# Designing an antibody Fv against a YcgL domain protein

The target was the YcgL domain-containing protein COC09_02890, from a Gammaproteobacteria bacterium.

Target sequence: MTTQTERTCEIYRCSYKEGMYLYIDKKDKLDDLPDALKKKIGQPELSMTLTITAETKLANANPKAILAALDTQGFYLQMPINPIDYMQEVNEQNYFLGKESG

Starting Fv, with heavy (HC) and light (LC) chains each numbered sequentially: VH: EVQLLESGGGLVQPGGSLRLSCAASGFNFSNYKLMWVRQAPGKGLEWVSGIYAGTDFAVYADSVKGRFTISRDNSKNTLYLQMNSLRAEDTAVYYCAYTYYSRSIPTVSNIWGQGTMVTVSS VL: DIQMTQSPSTLSASVGDRVTITCRASQSVSSRLAWYQQKPGKAPKLLIYKASTLLSGVPSRFSGSGSGTEFTLTISSLQPDDFATYYCQQYNYGWTFGQGTKVEIK

Here is the predicted structure of the unmutated complex.
């Protein structure tokens, strides 16, 4: 049985490295993350909130891998990646909502 | 059915380099936290390096920081340890291992390879 | 690195004895602590994670407790299969091991 549920995720932009994003479940707290991670991410800034399911289509990210990491380690750290056209399509439709929550 | 297989050990001179590999079978590497642990003959376990699930976020023991690099290639389902500037105290059996914890289901898995010997000697 | 100090380094005991092994961290590791068992010539075996959670299949005579900097592994009634070396491991910053505690037959 997998963690098939949807999760409302907070996505943080990390201050120490351009292009690094941190995903956590909205119900979880940044302070509860491992100290090694907190040292790596610096002072993160909330960028957006997104509900993710196993079927969510994401650019350069596997939603099942995100859900698995949230289940097993409490976070998913996205290292600098090539943005892909898929997220650009979604962002063009939801442009102002995503940017205002940031 | 799940297996980890280390390779790449051998005899090397001080100051030399060696790359260890850990091939995984029976599971998808990208979803797991992975580590390298070494054990010198007659000594205890010493953690060397680790990499978190999903990405290349890595952590290192102080004794190897700046000399060793952990990485993984998800397409080959293989973990690597690049070891540079080797010293006599790096002589040990090197194991790769993973631990899987579910926070929502009482499921835990811990798997170790058989180890590969690295000897650093003139 | 967070230093993990185990006590005692070696312990002699008889079957049926209650065995207690302690592990002290140089700084808080919250509850991110695991206990492993290793027998000669074998890979280590995970017994306990999150300080006190027993893996499925591990006998109930094993228990773990503690948080922060002080942790304890207890074997309530030592069995012949329990003579081994035991390691604590923190995973809050790095994943460092203690130096080990060898449990020997008296």
């Amino acid at each position: 049985m997998t963690t098939q549920t949807e999760r409302t995720c907070e996505i943080y932009r990390c201050s120490y490295k351009e292009g690094m994003y941190l995903y956590i479940d909205k119900k979880d707290k940044l302070d509860d993350l491992p100290d090694a991670l907190k040292k790596k991410i610096g002072q993160p800034e909330l960028s957006m909130t997104l509900t993710i399911t196993a079927e969510t289509k994401l650019a350069n990210a596997n939603p099942k891998a995100i859900l698995a990491a949230l289940d097993t380690q409490g976070f998913y750290l996205q290292m600098p990646i090539n943005p892909i056209d898929y997220m650009q399509e979604v962002n063009e439709q939801n442009y102002f909502l995503g940017k205002e929550s940031g | 059915e799940v297996q980890l297989l280390e390779s790449g050990g051998g005899l090397v001179q001080p100051g030399g380099s060696l790359r260890l590999s850990c091939a995984a079978s029976g599971f998808n590497f990208s979803n797991y936290k992975l580590m390298w642990v070494r054990q010198a003959p007659g000594k205890g376990l010493e953690w060397v390096s680790g990499i978190y699930a999903g990405t290349d976020f890595a952590v290192y023991a102080d004794s190897v920081k700046g000399r060793f690099t952990i990485s993984r290639d998800n397409s080959k389902n293989t973990l690597y340890l690049q070891m540079n500037s080797l010293r006599a105290e790096d002589t040990a059996v090197y194991y790769c291992a993973y631990t899987y914890y579910s926070r929502s289901i009482p499921t835990v898995s811990n798997i170790w390879g058989q180890g590969t010997m690295v000897t650093v000697s003139s | 690195d967070i230093q993990m100090t185990q006590s005692p380094s070696t312990l002699s005991a008889s079957v049926g004895d209650r065995v207690t092994i302690t592990c002290r961290a140089s700084q808080s590791v919250s509850s991110r602590l695991a206990w492993y068992q290793q027998k000669p010539g074998k890979a280590p075996k995970l017994l306990i994670y999150k300080a006190s959670t027993l893996l499925s299949g591990v006998p109930s005579r094993f228990s773990g407790s503690g948080s922060g900097t002080e942790f304890t592994l207890t074997i309530s009634s030592l069995q012949p299969d329990d003579f081994a070396t035991y390691y604590c491991q923190q995973y809050n910053y790095g994943w460092t091991f203690g130096q080990g505690t060898k449990v020997e037959i008296k």

All structures here were modeled, so every effect on binding is a prediction rather than a measurement.

## The HC loops and LC position 93

The first trial made the change HC Ala53Ile in CDR-H2. The starting design had no reliable pose, so the alanine had no assignable contacts. The change was expected to hurt, and the start remained the running best. The variant also lacked a reliable pose, leaving the result unexplained.

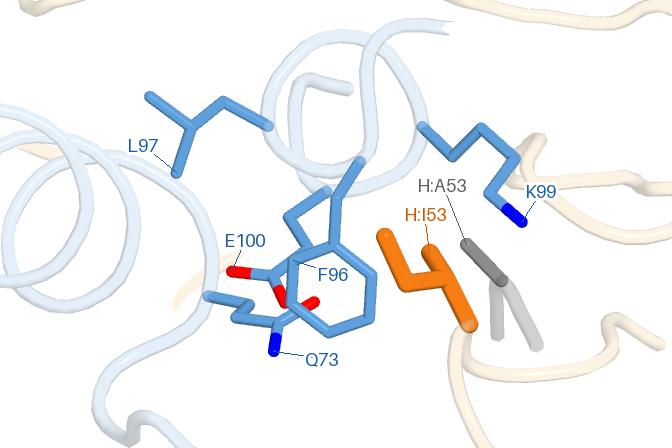
HC Ala53Ile overlaid near target Gln73, Phe96 and Leu97, with old side chains gray, new ones orange and target residues blue. The close-ups each come from a single predicted structure, whose polar contacts are dashed; the discussion ignores those that don't recur across predictions.

Trial 2 combined HC Asn31Asp, HC Tyr101Glu and LC Tyr93Asp, again without known contacts for the old residues. By the model, this design was far more likely to bind, and it became the running best. HC Asp31 rested against target Ala68, HC Glu101 grazed target Asp71 and Thr72, and LC Asp93 lay against target Asp35 while forming a salt bridge with Lys39. That charge pair may have helped settle the pose, though no change was tested alone.

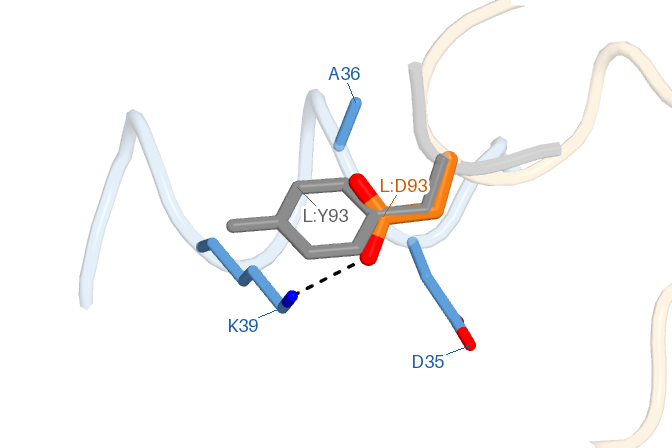
LC Tyr93Asp with target Asp35, Ala36 and Lys39.

Trial 3 introduced HC Thr55Phe, HC Ser104Trp and LC Asp93Lys. The threonine had hydrogen-bonded to the backbone of target Leu77, the serine to target Arg7 and Asp71, and the aspartate had paired with target Lys39. The set was expected to hurt badly. No dependable pose remained, plausibly because large rings replaced small hydroxyl groups and a positive charge now faced a lysine.

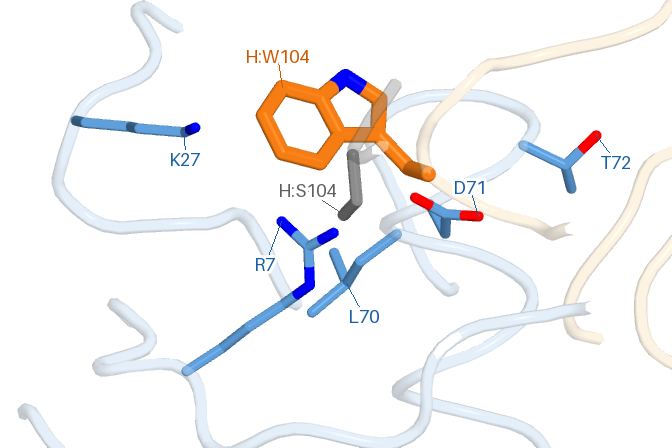
HC Ser104Trp overlaid on the earlier pose near target Arg7 and Asp71.

In trial 4, HC Asp31Tyr, HC Ser102Asp and LC Asp93Arg replaced residues that touched target Ala68, Asp71 and Lys39, respectively. Binding became much less likely, by the model, and the pose was uncertain. Like charges could have repelled at both the Asp71 and Lys39 sites.

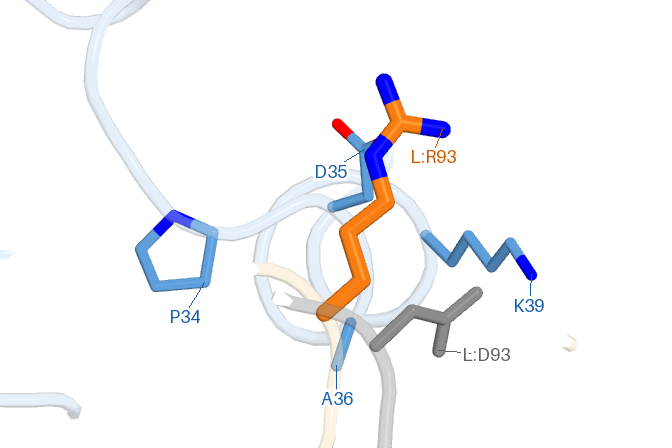
LC Asp93Arg overlaid on the earlier pose near target Asp35 and Lys39.

Trial 5 brought together HC Ala53Tyr, LC Asp93Ile and LC Gly94Met. The alanine's backbone had hydrogen-bonded to target Gln73, the aspartate had paired with target Lys39, and the glycine had brushed target Ala36. These changes were expected to hurt greatly. The model could not place the variant with assurance; crowding and the missing salt bridge were both possible causes.

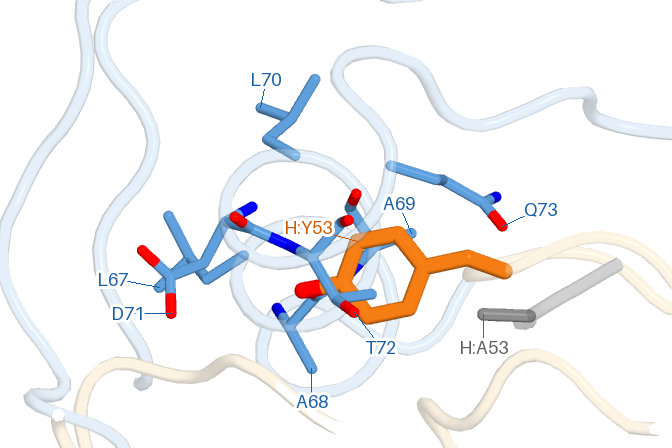
HC Ala53Tyr overlaid on the earlier pose near target Thr72 and Gln73.

## The CDR-H2 aromatics and neighboring loops

Trial 6 tested HC Asp31Asn, HC Phe57Ala and LC Asp93Gly. The aspartates had contacted target Ala68 and Lys39, while the phenylalanine had nestled among target Ala36, Leu37, Lys40, Phe75 and Leu77. The model rated this variant far less likely to bind and found no reliable pose. Alanine probably could not cover that largely hydrophobic patch, although the salt bridge was removed too.

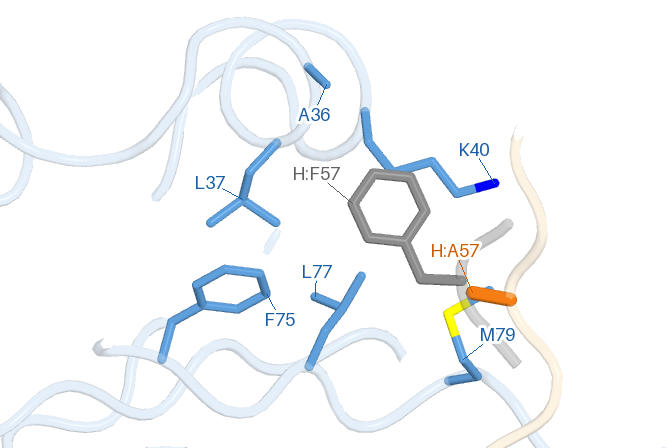
HC Phe57Ala overlaid on the earlier pose near target Leu37, Phe75 and Leu77.

Trial 7 made HC Tyr52Asp, HC Ser102Asn and LC Tyr91Leu. HC Tyr52 had leaned on target Gln73 and Phe75, the serine had hydrogen-bonded to target Asp71, and LC Tyr91 had skimmed target Pro34. Together they were expected to hurt severely. The pose became uncertain, perhaps because a small charged group was a poor substitute for a ring beside target Phe75.

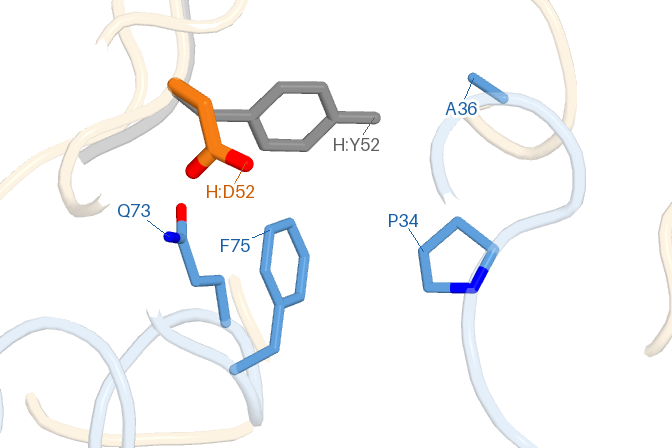
HC Tyr52Asp overlaid on the earlier pose near target Gln73 and Phe75.

Trial 8 combined HC Asp31Arg, HC Thr55Val and HC Ser104Arg. The aspartate had touched target Ala68, the threonine had hydrogen-bonded to target Leu77, and the serine to target Arg7 and Asp71. By the model, binding was much less likely. HC Arg31 still touched target Ala68, HC Val55 lay against target Leu77 and Met79, and HC Arg104 met target Gln4. The hydrogen bonds at HC 55 and 104 had vanished, suggesting that packing could not replace them.

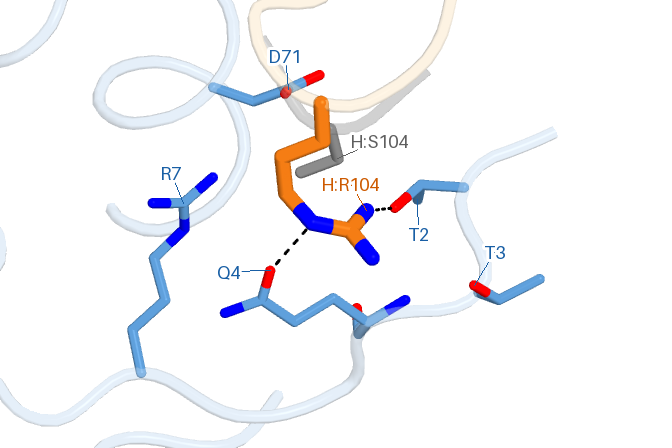
HC Ser104Arg with target Gln4, Arg7 and Asp71.

In trial 9 the changes were HC Tyr32Trp, HC Tyr52Val and HC Ser102Tyr. The first position had no lasting target contact, the second had rested on target Gln73 and Phe75, and the third had hydrogen-bonded to target Asp71. The combination was expected to hurt considerably, and it gave no trustworthy pose. Valine may have been too small at HC 52, or tyrosine too large at HC 102.

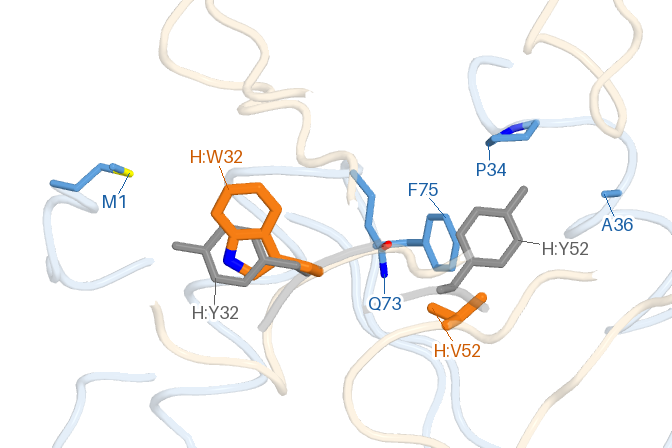
HC Tyr52Val and Tyr32Trp overlaid on the earlier pose near target Met1, Gln73 and Phe75.

Trial 10 paired HC Tyr32Gly and HC Tyr52Arg with LC Arg32Gly. Of the tyrosines, only HC Tyr52 had steadily touched the target, at Gln73 and Phe75; the arginine had hydrogen-bonded to the backbone of target Asp32 and lain against Pro34. This design was far less likely to bind, by the model. Its pose was unresolved, possibly because each chain had given up a contact residue.

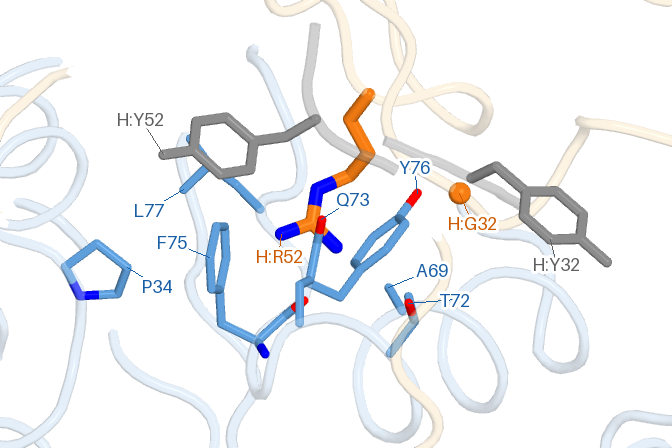
HC Tyr52Arg and Tyr32Gly overlaid on the earlier pose near target Thr72, Gln73 and Phe75.

## The edges of CDR-H1 and CDR-H3

Trial 11 introduced HC Lys33Ile, HC Ile105Thr and HC Pro106Gly. The lysine had grazed target Gln73, the isoleucine had rested on target Thr3, and the proline had no steady partner. The changes were expected to help and were carried forward into the running best. HC Ile33 still only grazed target Gln73, and the other new residues made no lasting contact. LC Asp93 gained packing against target Lys39, but HC Asp31 left target Ala68, and HC Arg103 lost its salt bridge to target Asp28 and its contact with Gly74. These contacts did not explain the gain.

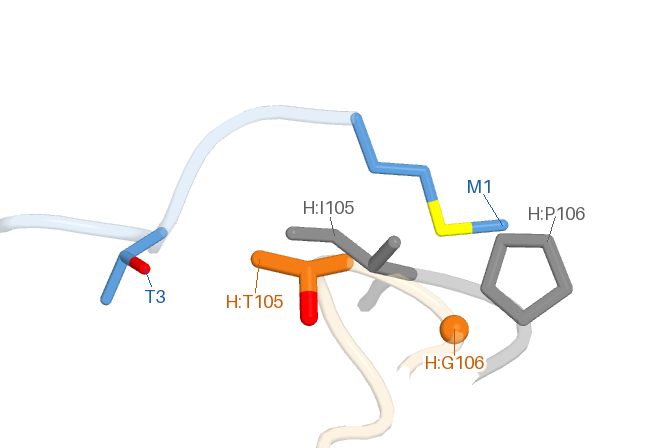
HC Ile105Thr and Pro106Gly overlaid near target Met1 and Thr3.

Trial 12 made the single change HC Tyr100Thr, replacing a ring that had pressed against target Thr72. The model found binding more likely, and this became the running best. The threonine only brushed target Thr72, but HC Asp31 regained target Ala68 and formed a backbone hydrogen bond to Thr72, while HC Ile33 settled against target Gln73. Packing by HC Thr55 on target Tyr76 and by LC Asp93 on target Lys39 was lost. The smaller side chain may have let CDR-H1 approach more closely.

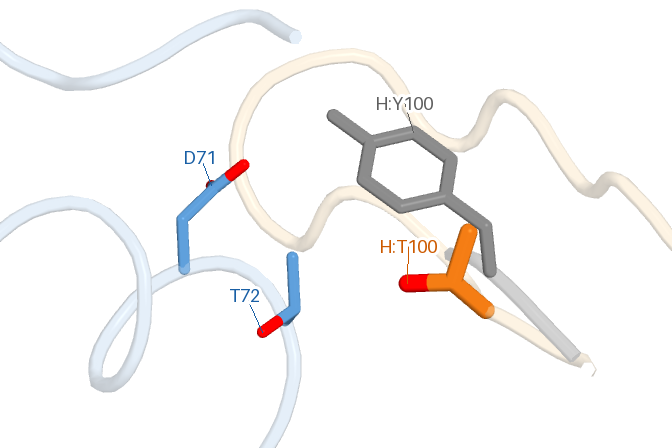
HC Tyr100Thr with target Asp71 and Thr72.

## CDR-L3 and the HC loops

Trial 13 tested LC Asn92Phe alone. The asparagine had hydrogen-bonded to the side chain and backbone of target Asp35, and its own backbone had paired with that of target Asp35 and Ala36. The change was expected to hurt greatly. Phenylalanine merely skimmed target Asp32 and Pro34, LC Asp93 came near the like charge of target Asp35, and HC Asp31 and Gly54 lost backbone hydrogen bonds. The asparagine's polar network had probably positioned the loop.

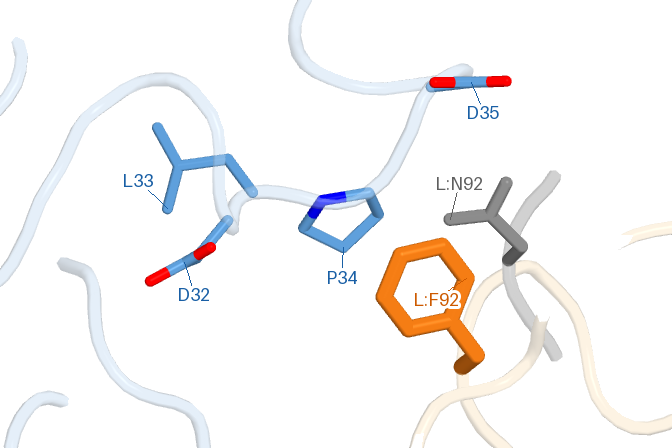
LC Asn92Phe with target Asp32, Pro34 and Asp35.

In trial 14, HC Leu34Ala shortened a residue with no steady target contact. It was expected to make little difference, and the running best was retained. The alanine made no contact either. LC Arg32 gained packing on target Leu33, while HC Gly54 and Arg103 lost some hydrogen bonds, shifts that apparently mattered little overall.

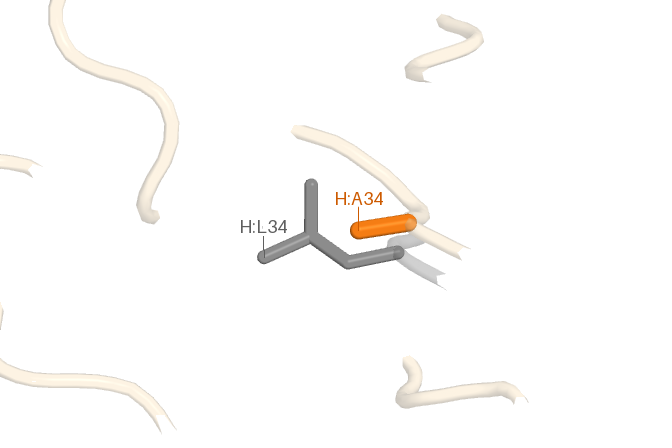
HC Leu34Ala, with no target residue close enough to draw.

Trial 15 combined HC Arg103Pro, LC Asn92Asp and LC Asp93Gly. The arginine had hydrogen-bonded to target Asp71 and Thr72, the asparagine to target Asp35 and Ala36, and the aspartate had paired with target Lys39. Binding was far less likely, by the model, and no reliable pose emerged. Proline's lack of a backbone NH, a new negative charge beside target Asp35 and the missing salt bridge could each have contributed.

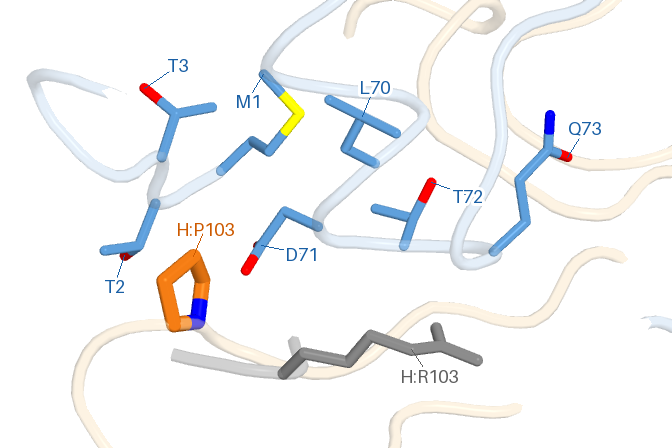
HC Arg103Pro overlaid on the earlier pose near target Asp71, Thr72 and Gln73.

## The whole interface

The best design came from trial 12 and carried HC Asn31Asp, Lys33Ile, Tyr100Thr, Tyr101Glu, Ile105Thr and Pro106Gly, plus LC Tyr93Asp. By the model, it had a well-defined interface and was far more likely to bind than the start.

Final sequence: VH: EVQLLESGGGLVQPGGSLRLSCAASGFNFSDYILMWVRQAPGKGLEWVSGIYAGTDFAVYADSVKGRFTISRDNSKNTLYLQMNSLRAEDTAVYYCAYTTESRSTGTVSNIWGQGTMVTVSS VL: DIQMTQSPSTLSASVGDRVTITCRASQSVSSRLAWYQQKPGKAPKLLIYKASTLLSGVPSRFSGSGSGTEFTLTISSLQPDDFATYYCQQYNDGWTFGQGTKVEIK

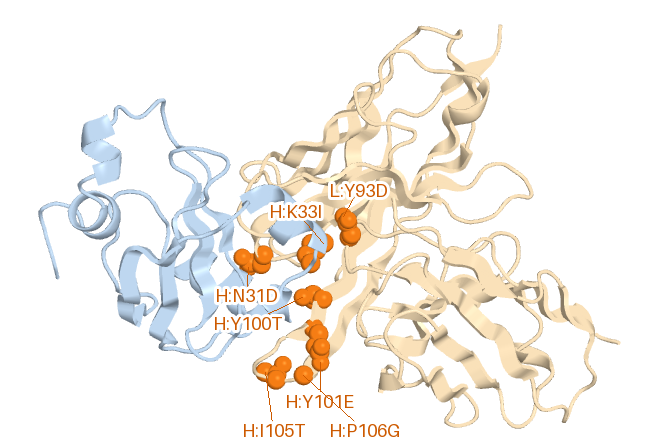
The final complex, with the target pale blue, the binder pale orange and the changed side chains as orange spheres.

The predictions favored aromatic side chains at HC 52 and 57 against the patch around target Phe75, with HC Gly54 and Thr55 hydrogen-bonding to the strand at target Tyr76 and Leu77. Around target Asp71 and Thr72, they favored small hydrogen-bonding serines at HC 102 and 104, arginine at HC 103, and threonine over tyrosine at HC 100, with HC Asp31 and Ile33 packing alongside. On the LC, they favored Arg32 against target Asp32 and Pro34, a neutral amide at position 92 for target Asp35, and an acid at position 93 for target Lys39.

The changes to avoid, by the model, were those that stripped the CDR-H2 rings, put bulky groups in place of small hydrogen-bonding residues, or set like charges against target Asp71, Asp35 or Lys39. Most of these preferences were inferred from combined changes; those at HC 100 and LC 92 rested on single changes and were the best supported.